Editing an antibody Fv against a Rhodococcus GntR family regulator

The starting design is an antibody Fv set against a largely helical surface of a GntR family transcriptional regulator from an unclassified Rhodococcus. Its heavy chain (HC) supplies most of the interface, with help from CDR-L3 of the light chain (LC). Every structure and outcome here is computed, and none comes from a laboratory measurement.

Target, possibly one domain of the protein: MRQRIPSIAERTEVAIELGIIKPGEELTPRLQKKLAQTIQIAEGEEAEAVEAAASDPVVLIAKVHADLLKAGLTSFAADRIAAAIAPQIWRDN

Starting design: VH: QVQLVQSGAEVKKPGASVKVSCKVSGYNFNHLVIHWVRQAPGKGLEWMGGFLPLLEHAIYAQKFQGRVTMTEDTSTDTAYMELSSLRSEDTAVYYCATSSINPSRFGVFSPWGRGTLVTVSS VL: QSALTQPPSASGSPGQSVTISCTGTSSDVRLFNYVSWYQQHPGKAPKLMIYEVSKRASGVPDRFSGSKSGNTASLTVSGLQAEDEADYYCSSYLGLRSPSVFGTGTKVTVL

In silico complex, binder last:
């Protein structure tokens, strides 16, 4: 896994919002490292949530249904097609 | 699954202090924010503050600034909330709850501990 | 800092809908980008129902829905059932230094 390295400005902004330092104060090297870890953990959890939603069978079935409606199918036809493929989506995910 | 186990009920006299514990299991303690929320009998929920173990930093609600201290013991994955100079109006159930350190979910509390009743009486 | 105001009570018959409002001041419009809703039965801890305005927590039935407009968030409980009788609290996020401000609470009664 590769994590991006947050900028000093990003770390400083988070630290000010948390009240660890006041505006204009500098971060110690220890806090620089811990704030980078904090931002990386938060971004990693967001990326995992996005990935999990993208592979969720319910989300996938709903997306297929929505795409069929956008392609011009009637609600009735979209419902029948989504129902027909739902079992395979559940098995494959 | 994240589980939160709180210490048992306490009875205190005015002027004393109380320290409530919240043992966290089932997740990396340093990836959580540990919040403390209290509820007086028949009253609503009141956020007291939160502790970020990775940063070793507490954020306190203004109302409790100066009276509350939030700490931890990473060897046992346990968070603590200590409230000093107790008064009868501090009688409440004290909950711990967790959130993600992700800013978009920082204020989303799940799960909650079962609560610790603290009674302050003469 | 402004409190989040909720009606103290709401009621409905089984099968009906109830809607609970959660209102801040106009200076707090940003409060409503990250609204959560909690259900609390007597003697129990609060339970997360809705987060990020309209997202249902795991295991929460789809008869619970959330929305916002301006500085007001709403929780709607449709198809009201006896077990929905509880206290409901909204909460909001002002930033990392104030991650949760709870509403005043609403007692929902099912007739």
């Amino acid at each position: 896994m590769r994590q991006r390295i947050p900028s000093i400005a990003e770390r400083t902004e988070v630290a000010i919002e948390l009240g660890i330092i006041k505006p204009g104060e500098e971060l110690t090297p220890r806090l620089q490292k811990k704030l980078a870890q904090t931002i990386q953990i938060a971004e990693g959890e967001e990326a995992e949530a996005v990935e999990a939603a993208a592979s969720d069978p319910v989300v996938l079935i709903a997306k297929v249904h929505a795409d069929l409606l956008k392609a011009g199918l009637t609600s009735f036809a979209a419902d029948r097609i989504a129902a027909a493929i739902a079992p395979q989506i559940w098995r494959d995910n | 699954q994240v589980q939160l186990v709180q210490s048992g009920a306490e009875v205190k006299k005015p002027g004393a202090s109380v320290k409530v514990s919240c043992k966290v299991s089932g997740y990396n303690f340093n990836h959580l924010v540990i919040h403390w929320v209290r509820q007086a009998p028949g009253k609503g929920l009141e956020w007291m503050g939160g502790f970020l173990p990775l940063l070793e930093h507490a954020i306190y609600a203004q109302k409790f600034q100066g009276r509350v201290t939030m700490t931890e013991d990473t060897s046992t994955d346990t968070a603590y909330m200590e409230l000093s100079s107790l008064r009868s109006e501090d009688t409440a159930v004290y909950y711990c709850a967790t959130s993600s350190i992700n800013p978009s979910r920082f204020g989303v509390f799940s799960p909650w501990g079962r609560g610790t009743l603290v009674t302050v009486s003469s | 800092q402004s409190a989040l105001t909720q009606p103290p009570s709401a009621s409905g018959s089984p099968g009906q809908s109830v809607t609970i409002s959660c209102t801040g001041t106009s200076s707090d419009v940003r409060l409503f980008n990250y609204v959560s809703w909690y259900q609390q039965h007597p003697g129990k801890a609060p339970k997360l129902m809705i987060y990020e305005v309209s997202k249902r927590a795991s295991g929460v039935p789809d008869r619970f829905s959330g929305s916002k407009s301006g500085n007001t968030a709403s929780l709607t409980v449709s198809g009201l059932q006896a077990e929905d009788e509880a206290d409901y609290y909204c909460s909001s996020y002002l930033g990392l230094r104030s991650p949760s401000v709870f509403g005043t609470g609403t007692k929902v009664t099912v007739l």

Numbering runs sequentially along each chain, and residues without HC or LC belong to the target. HC L54, HC L55 and HC I101 lie along the helical stretch from K34 to I41. Polar HC side chains meet R30, E45 and E46, while CDR-L3 rests against E17 and L18.

1. HC I101 in CDR-H3 sits against T38 and I41, and LC L96 in CDR-L3 against E17 and L18. Does HC I101L/LC L96R make the association less stable? No, it is predicted to become far more stable, and this mutant becomes the current lead. The leucine keeps the same partners, while the arginine touches V14 and forms a salt bridge with E17. Charge pairing is a plausible reason, though the leucine's shape may also help.

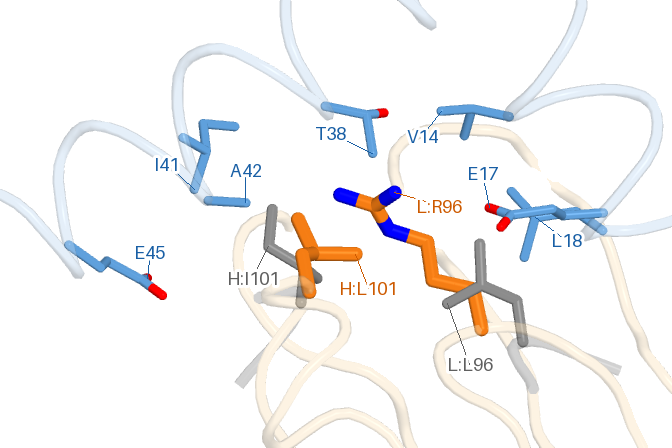
HC I101L/LC L96R near V14, E17, T38 and I41, with old side chains gray, new ones orange and target residues blue. Dashes in these pictures mark polar contacts in a single prediction; the text follows the consensus of the predictions, so the two can differ.

2. HC H31 in CDR-H1 touches I41, and HC F106 in CDR-H3 touches L18. What is the expected effect of HC H31E/HC F106Y? It is expected to diminish binding greatly. The glutamate still reaches I41, but neither the tyrosine nor HC L52 holds on to L18. Uncovering that leucine may be costly, as may placing an acid near E45.

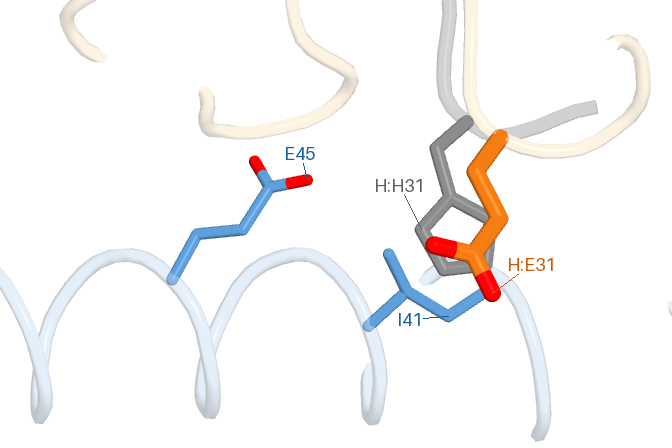
HC H31E beside I41 and E45.

3. HC L101 rests on T38 and I41, and HC R105, also in CDR-H3, forms a salt bridge with E46. Is binding preserved in HC L101I/HC R105L? No, predicted binding is sharply reduced. The isoleucine keeps the same neighbors, but the salt bridge disappears and CDR-H2 loses contacts with L18 and I20. In this lead, either the lost charge or the isoleucine's different branching could be responsible.

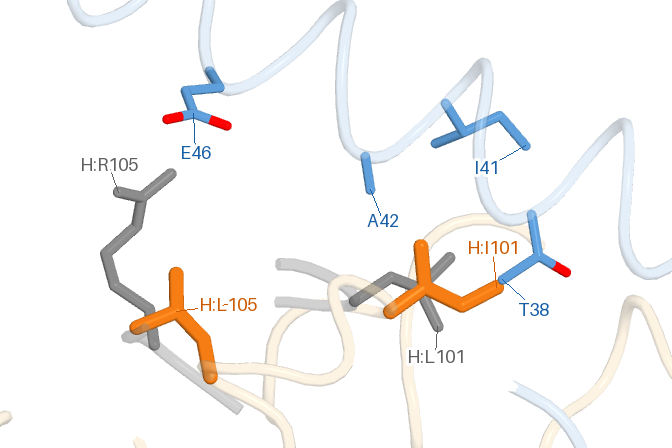
HC L101I/HC R105L with T38, I41 and E46.

4. HC F106 covers L18, while LC R96 touches V14 and pairs with E17. Were the binder to carry HC F106Q/LC R96W, how would it fare? It is predicted to do worse than the current lead. The glutamine finds no lasting partner, and the tryptophan spreads over V14, E17, L18 and T38. Broader packing apparently cannot make up for losing both the salt bridge and the phenylalanine.

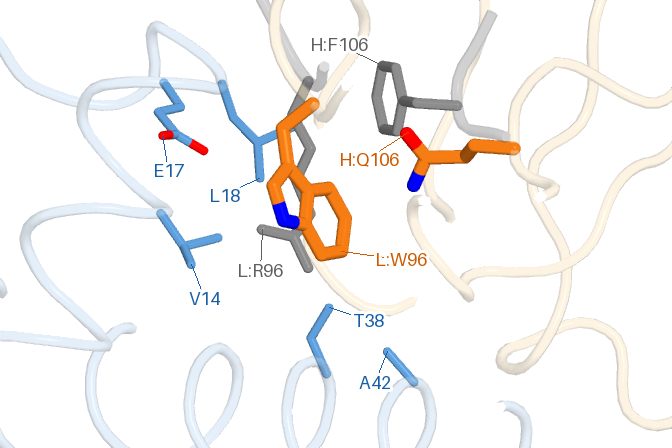
HC F106Q/LC R96W with V14, E17, L18 and T38.

5. HC L55 in CDR-H2 nestles among I20, K34 and L35, and HC S100 in CDR-H3 hydrogen-bonds to E45. What impact does HC L55Q/HC S100K have? Computed binding strength decreases. The glutamine keeps I20 and bonds to T38 but leaves K34 and L35, while the lysine lies against E45 without a salt bridge. These sites probably suit a nonpolar side chain and a small hydrogen-bond donor, respectively.

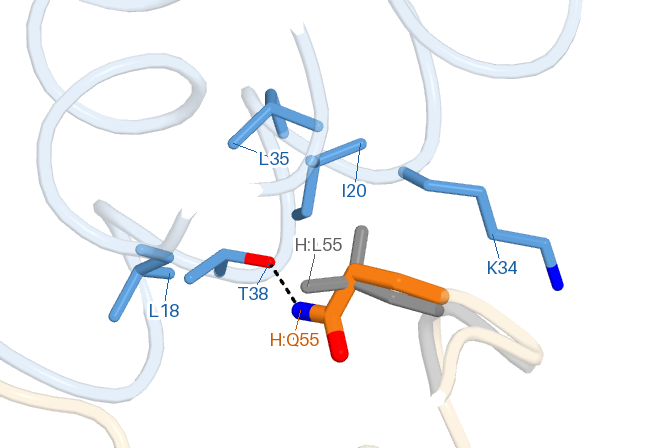
HC L55Q among I20, K34, L35 and T38.

6. HC L54 in CDR-H2 lies on Q37 and T38 and makes a backbone hydrogen bond with K34, while LC R96 pairs with E17. Is binding enhanced by HC L54I/LC R96L? No, it is predicted to be greatly diminished. No reliable bound arrangement emerges, so contacts cannot explain the result. Removing the charge that faces E17 is one possible cause.

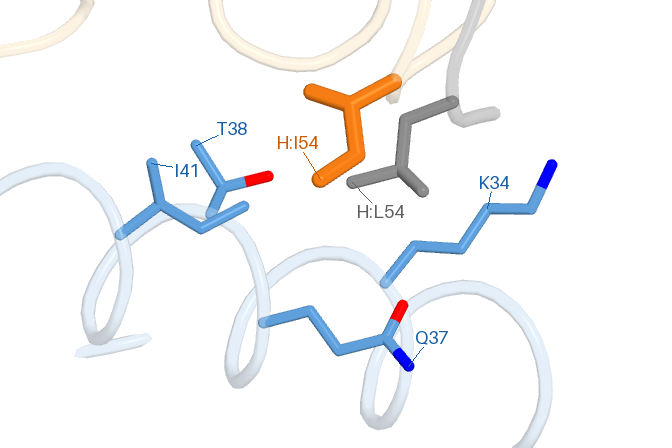
HC L54I near K34, Q37 and T38.

7. HC L54 meets K34, Q37 and T38, whereas LC R97 in CDR-L3 only grazes E17. Does HC L54N/LC R97Q make the association less stable? Yes, the modelled association is far less stable. The asparagine bonds to T38, the glutamine has no consistent contact, and the Fv shifts, breaking the bonds from HC H57 to L18 and HC S100 to E45. The leucine's nonpolar bulk may help seat the binder.

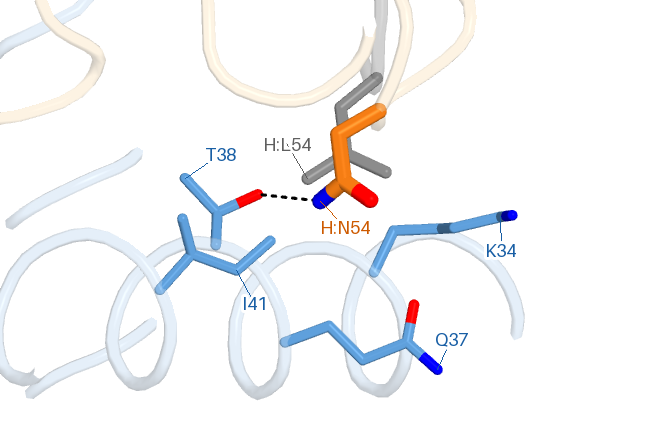
HC L54N beside K34, Q37 and T38.

8. HC H57 in CDR-H2 bonds to the backbone of L18 and touches L18 and I20, while HC L101 covers T38 and I41. What should we expect of HC H57M/HC L101N? It is expected to weaken binding greatly. The complex is too uncertain to show new contacts. Chemistry suggests that methionine cannot replace the histidine's hydrogen bond and that asparagine is a poor match for I41.

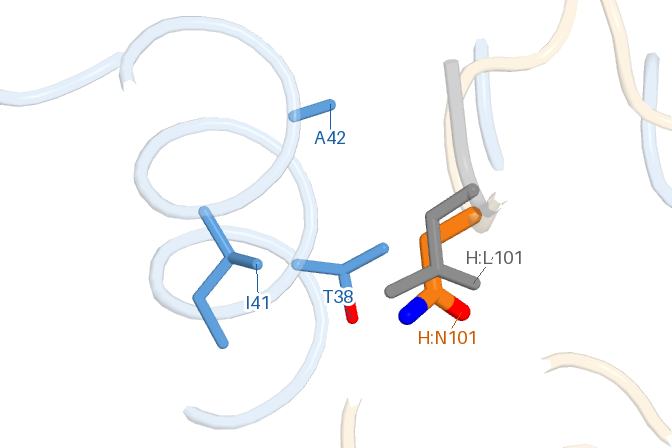
HC L101N with T38, I41 and A42.

9. HC L54 sits by K34, Q37 and T38, and HC H57 by L18 and I20. Is binding preserved in HC L54Q/HC H57I? No, it is predicted to fall steeply. The glutamine bonds to Q37, the isoleucine meets L31, and the repositioned Fv loses the salt bridge from LC R96 to E17. The original CDR-H2 residues may therefore help align the whole interface.

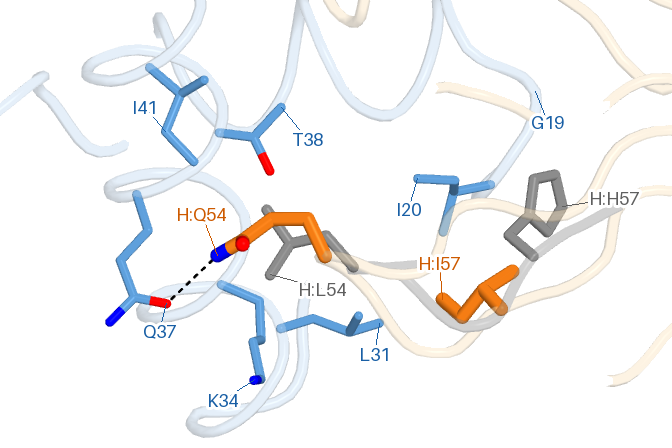
HC L54Q/HC H57I with I20, L31, Q37 and T38.

10. HC H31 touches I41, and HC L101 touches both I41 and T38. How would a binder carrying HC H31F/HC L101H fare? Its predicted binding is worse than the current lead's. Both rings keep the old partners and the new histidine adds A42, but HC L54 slips off T38. Extra bulk may crowd this part of the helix.

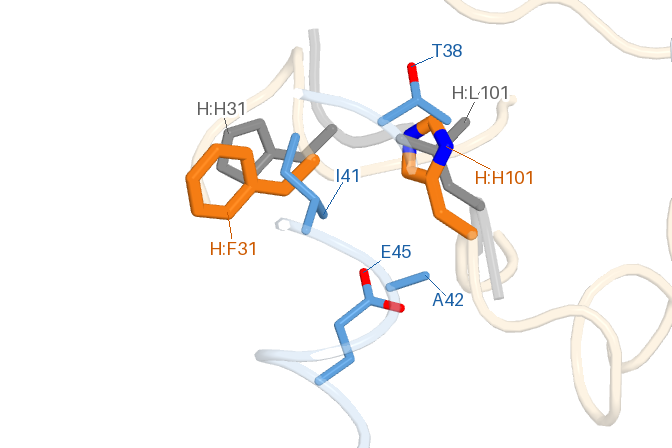
HC H31F/HC L101H around T38, I41 and A42.

11. HC S100 bonds to E45, next to HC L101 on T38 and I41. How does HC S100D/HC L101F affect binding strength? Computed strength drops sharply, with no trustworthy placement of the Fv from which to read contacts. The aspartate could repel E45, and the phenylalanine could be too large for its site.

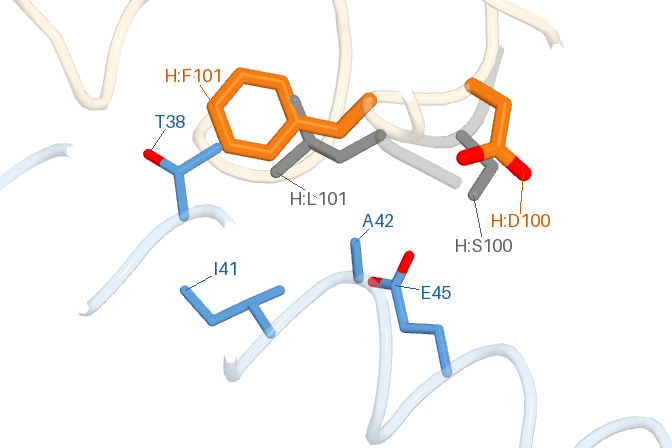
HC S100D/HC L101F near T38, I41 and E45.

12. HC H31 leans on I41, and LC R96 engages V14 and E17. Does HC H31Y/LC R96L enhance binding? No, predicted binding is much diminished, and the bound geometry is unresolved. As in mutants 4 and 6, a setback accompanies the loss of LC R96. That points to its salt bridge, although each case includes another edit.

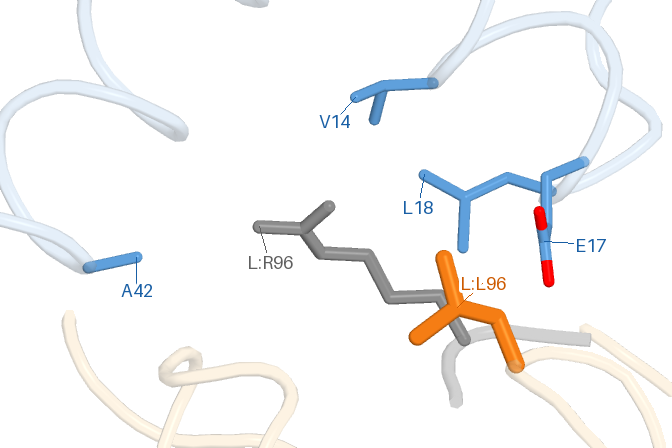
LC R96L beside V14, E17 and L18.

13. HC N102 in CDR-H3 hydrogen-bonds to E46, while LC G95 in CDR-L3 has no regular target contact. Does HC N102I/LC G95S make the association less stable? No, it is predicted to be more stable, and this mutant becomes the current lead. The isoleucine lies across A42, E45 and E46, and the serine finds no partner on the target. Covering the alanine and the glutamates' carbon stems may outweigh the hydrogen bond, though an indirect effect of the serine is possible.

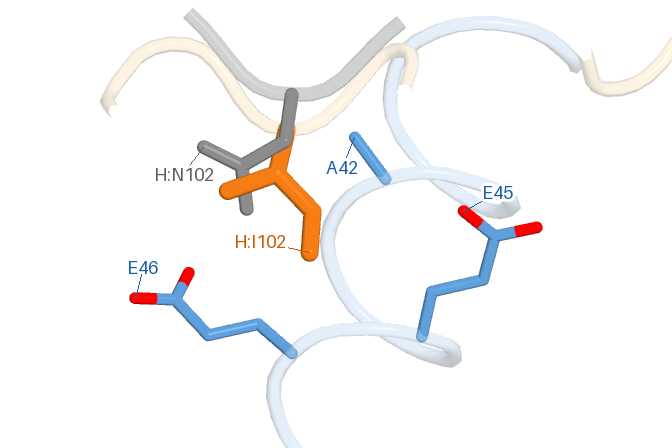
HC N102I with A42, E45 and E46.

14. HC R105 now only brushes A49, and LC N33 in CDR-L1 makes no lasting contact. What is the expected effect of HC R105L/LC N33D? It is expected to have about none, so the current lead stays. LC R96 gains packing against E17, but neither new residue engages the target. With HC R105 no longer paired to E46, there is probably little to lose.

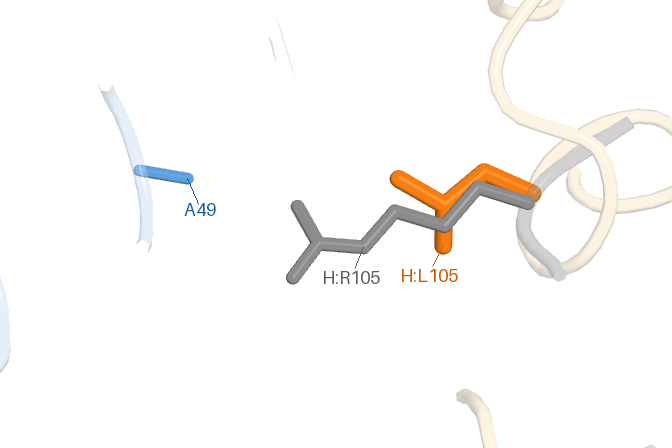
HC R105L near A49.

15. HC S100 bonds to E45, and HC I102 covers A42, E45 and E46. Is binding preserved in HC S100V/HC I102R? No, predicted binding is reduced. The arginine forms a salt bridge with E46 but leaves A42, and the valine merely touches E45. Backbone bonds to E45 appear, yet HC Y27 loses its own bond there and packing on L18 thins. The new charge pair seems not to repay these losses.

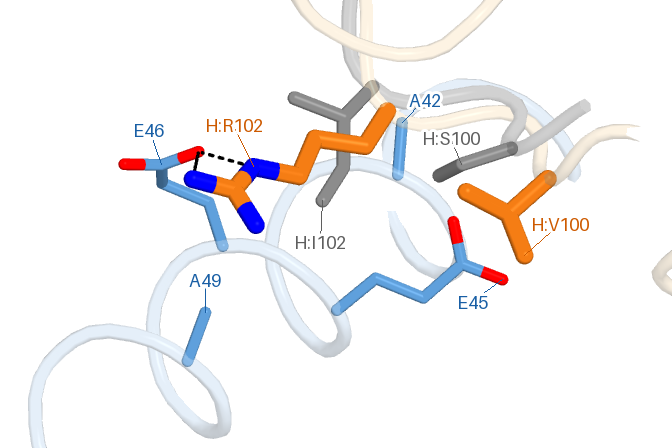
HC S100V/HC I102R with A42, E45 and E46.

16. HC L54 meets K34, Q37 and T38, and in this lead LC R97 bonds to the backbone of I16 and E17. Were the binder to carry HC L54F/LC R97Q, how would it fare? It is predicted to do far worse, and no dependable complex emerges to show why. The ring may fit poorly against the helix, or the shorter glutamine may miss the target backbone.

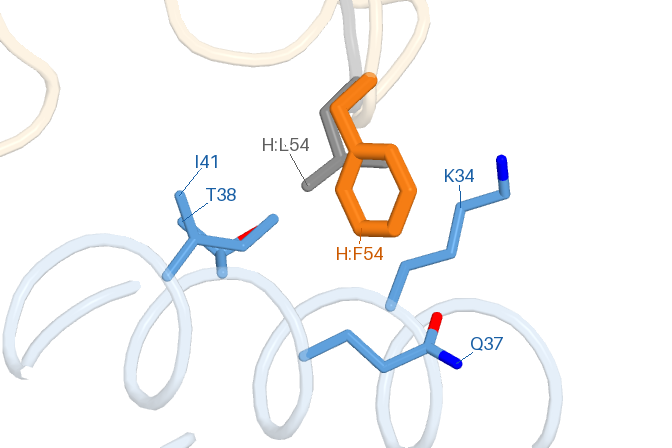
HC L54F near K34, Q37 and T38.

17. HC R105 just reaches A49, and LC S100 in CDR-L3 has no persistent target contact. What impact does HC R105L/LC S100A have? Computed binding strength increases, and both edits are kept. Neither new residue holds the target, and the added packing of LC R96 on E17 also appears in mutant 14, so contacts do not explain the gain. The alanine might help CDR-L3 settle, but it is never tried alone.

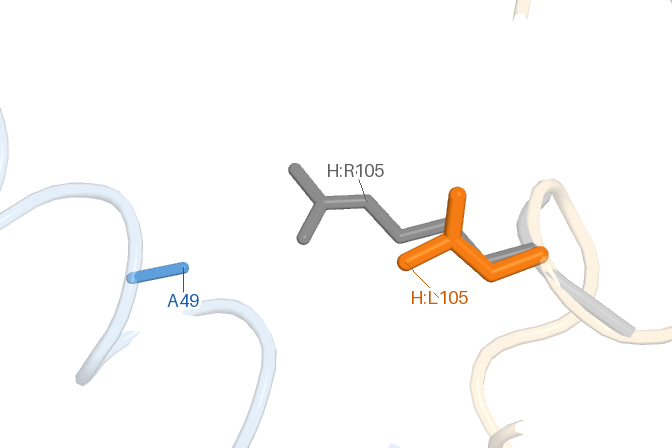
HC R105L shown with A49.

The best design is mutant 17, which carries HC I101L/HC N102I/HC R105L/LC G95S/LC L96R/LC S100A. It is predicted to bind far better than the start, with a confidently modelled interface.

Final design: VH: QVQLVQSGAEVKKPGASVKVSCKVSGYNFNHLVIHWVRQAPGKGLEWMGGFLPLLEHAIYAQKFQGRVTMTEDTSTDTAYMELSSLRSEDTAVYYCATSSLIPSLFGVFSPWGRGTLVTVSS VL: QSALTQPPSASGSPGQSVTISCTGTSSDVRLFNYVSWYQQHPGKAPKLMIYEVSKRASGVPDRFSGSKSGNTASLTVSGLQAEDEADYYCSSYLSRRSPAVFGTGTKVTVL

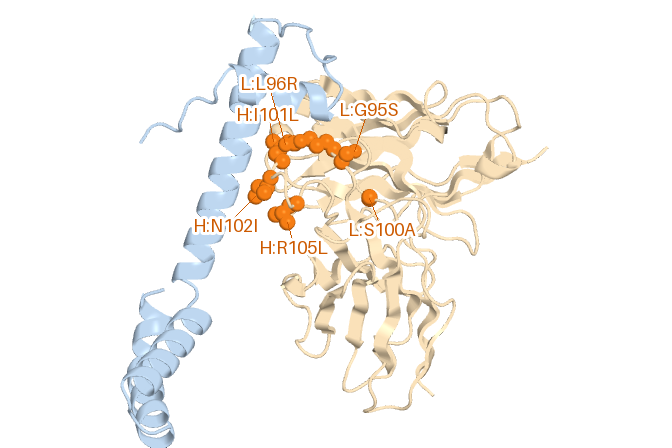
The whole final complex, with the target pale blue, the binder pale orange and side chains that differ from the start as orange spheres.

Because the edits come in pairs, preferences at single positions remain inferences. The predictions favor medium-sized aliphatic side chains along the target's helical face: HC L54 and HC L55 around K34 to T38, HC L101 on T38 and I41, and HC I102 over A42. They also favor keeping L18 covered, as HC L52, HC H57, HC I59 and HC F106 do.

Around that packing, the favored design pairs LC R96 with E17 and HC E56 with R30, and keeps LC R97 beside L18 and G19. Hydrogen bonds run from HC Y27 and the small HC S100 to E45, and from HC H57 to the backbone of L18. The predictions argue against polar or aromatic replacements for HC L54 and HC L101, acids near E45, larger rings in place of HC H31, and giving up HC H57 or the charge of LC R96.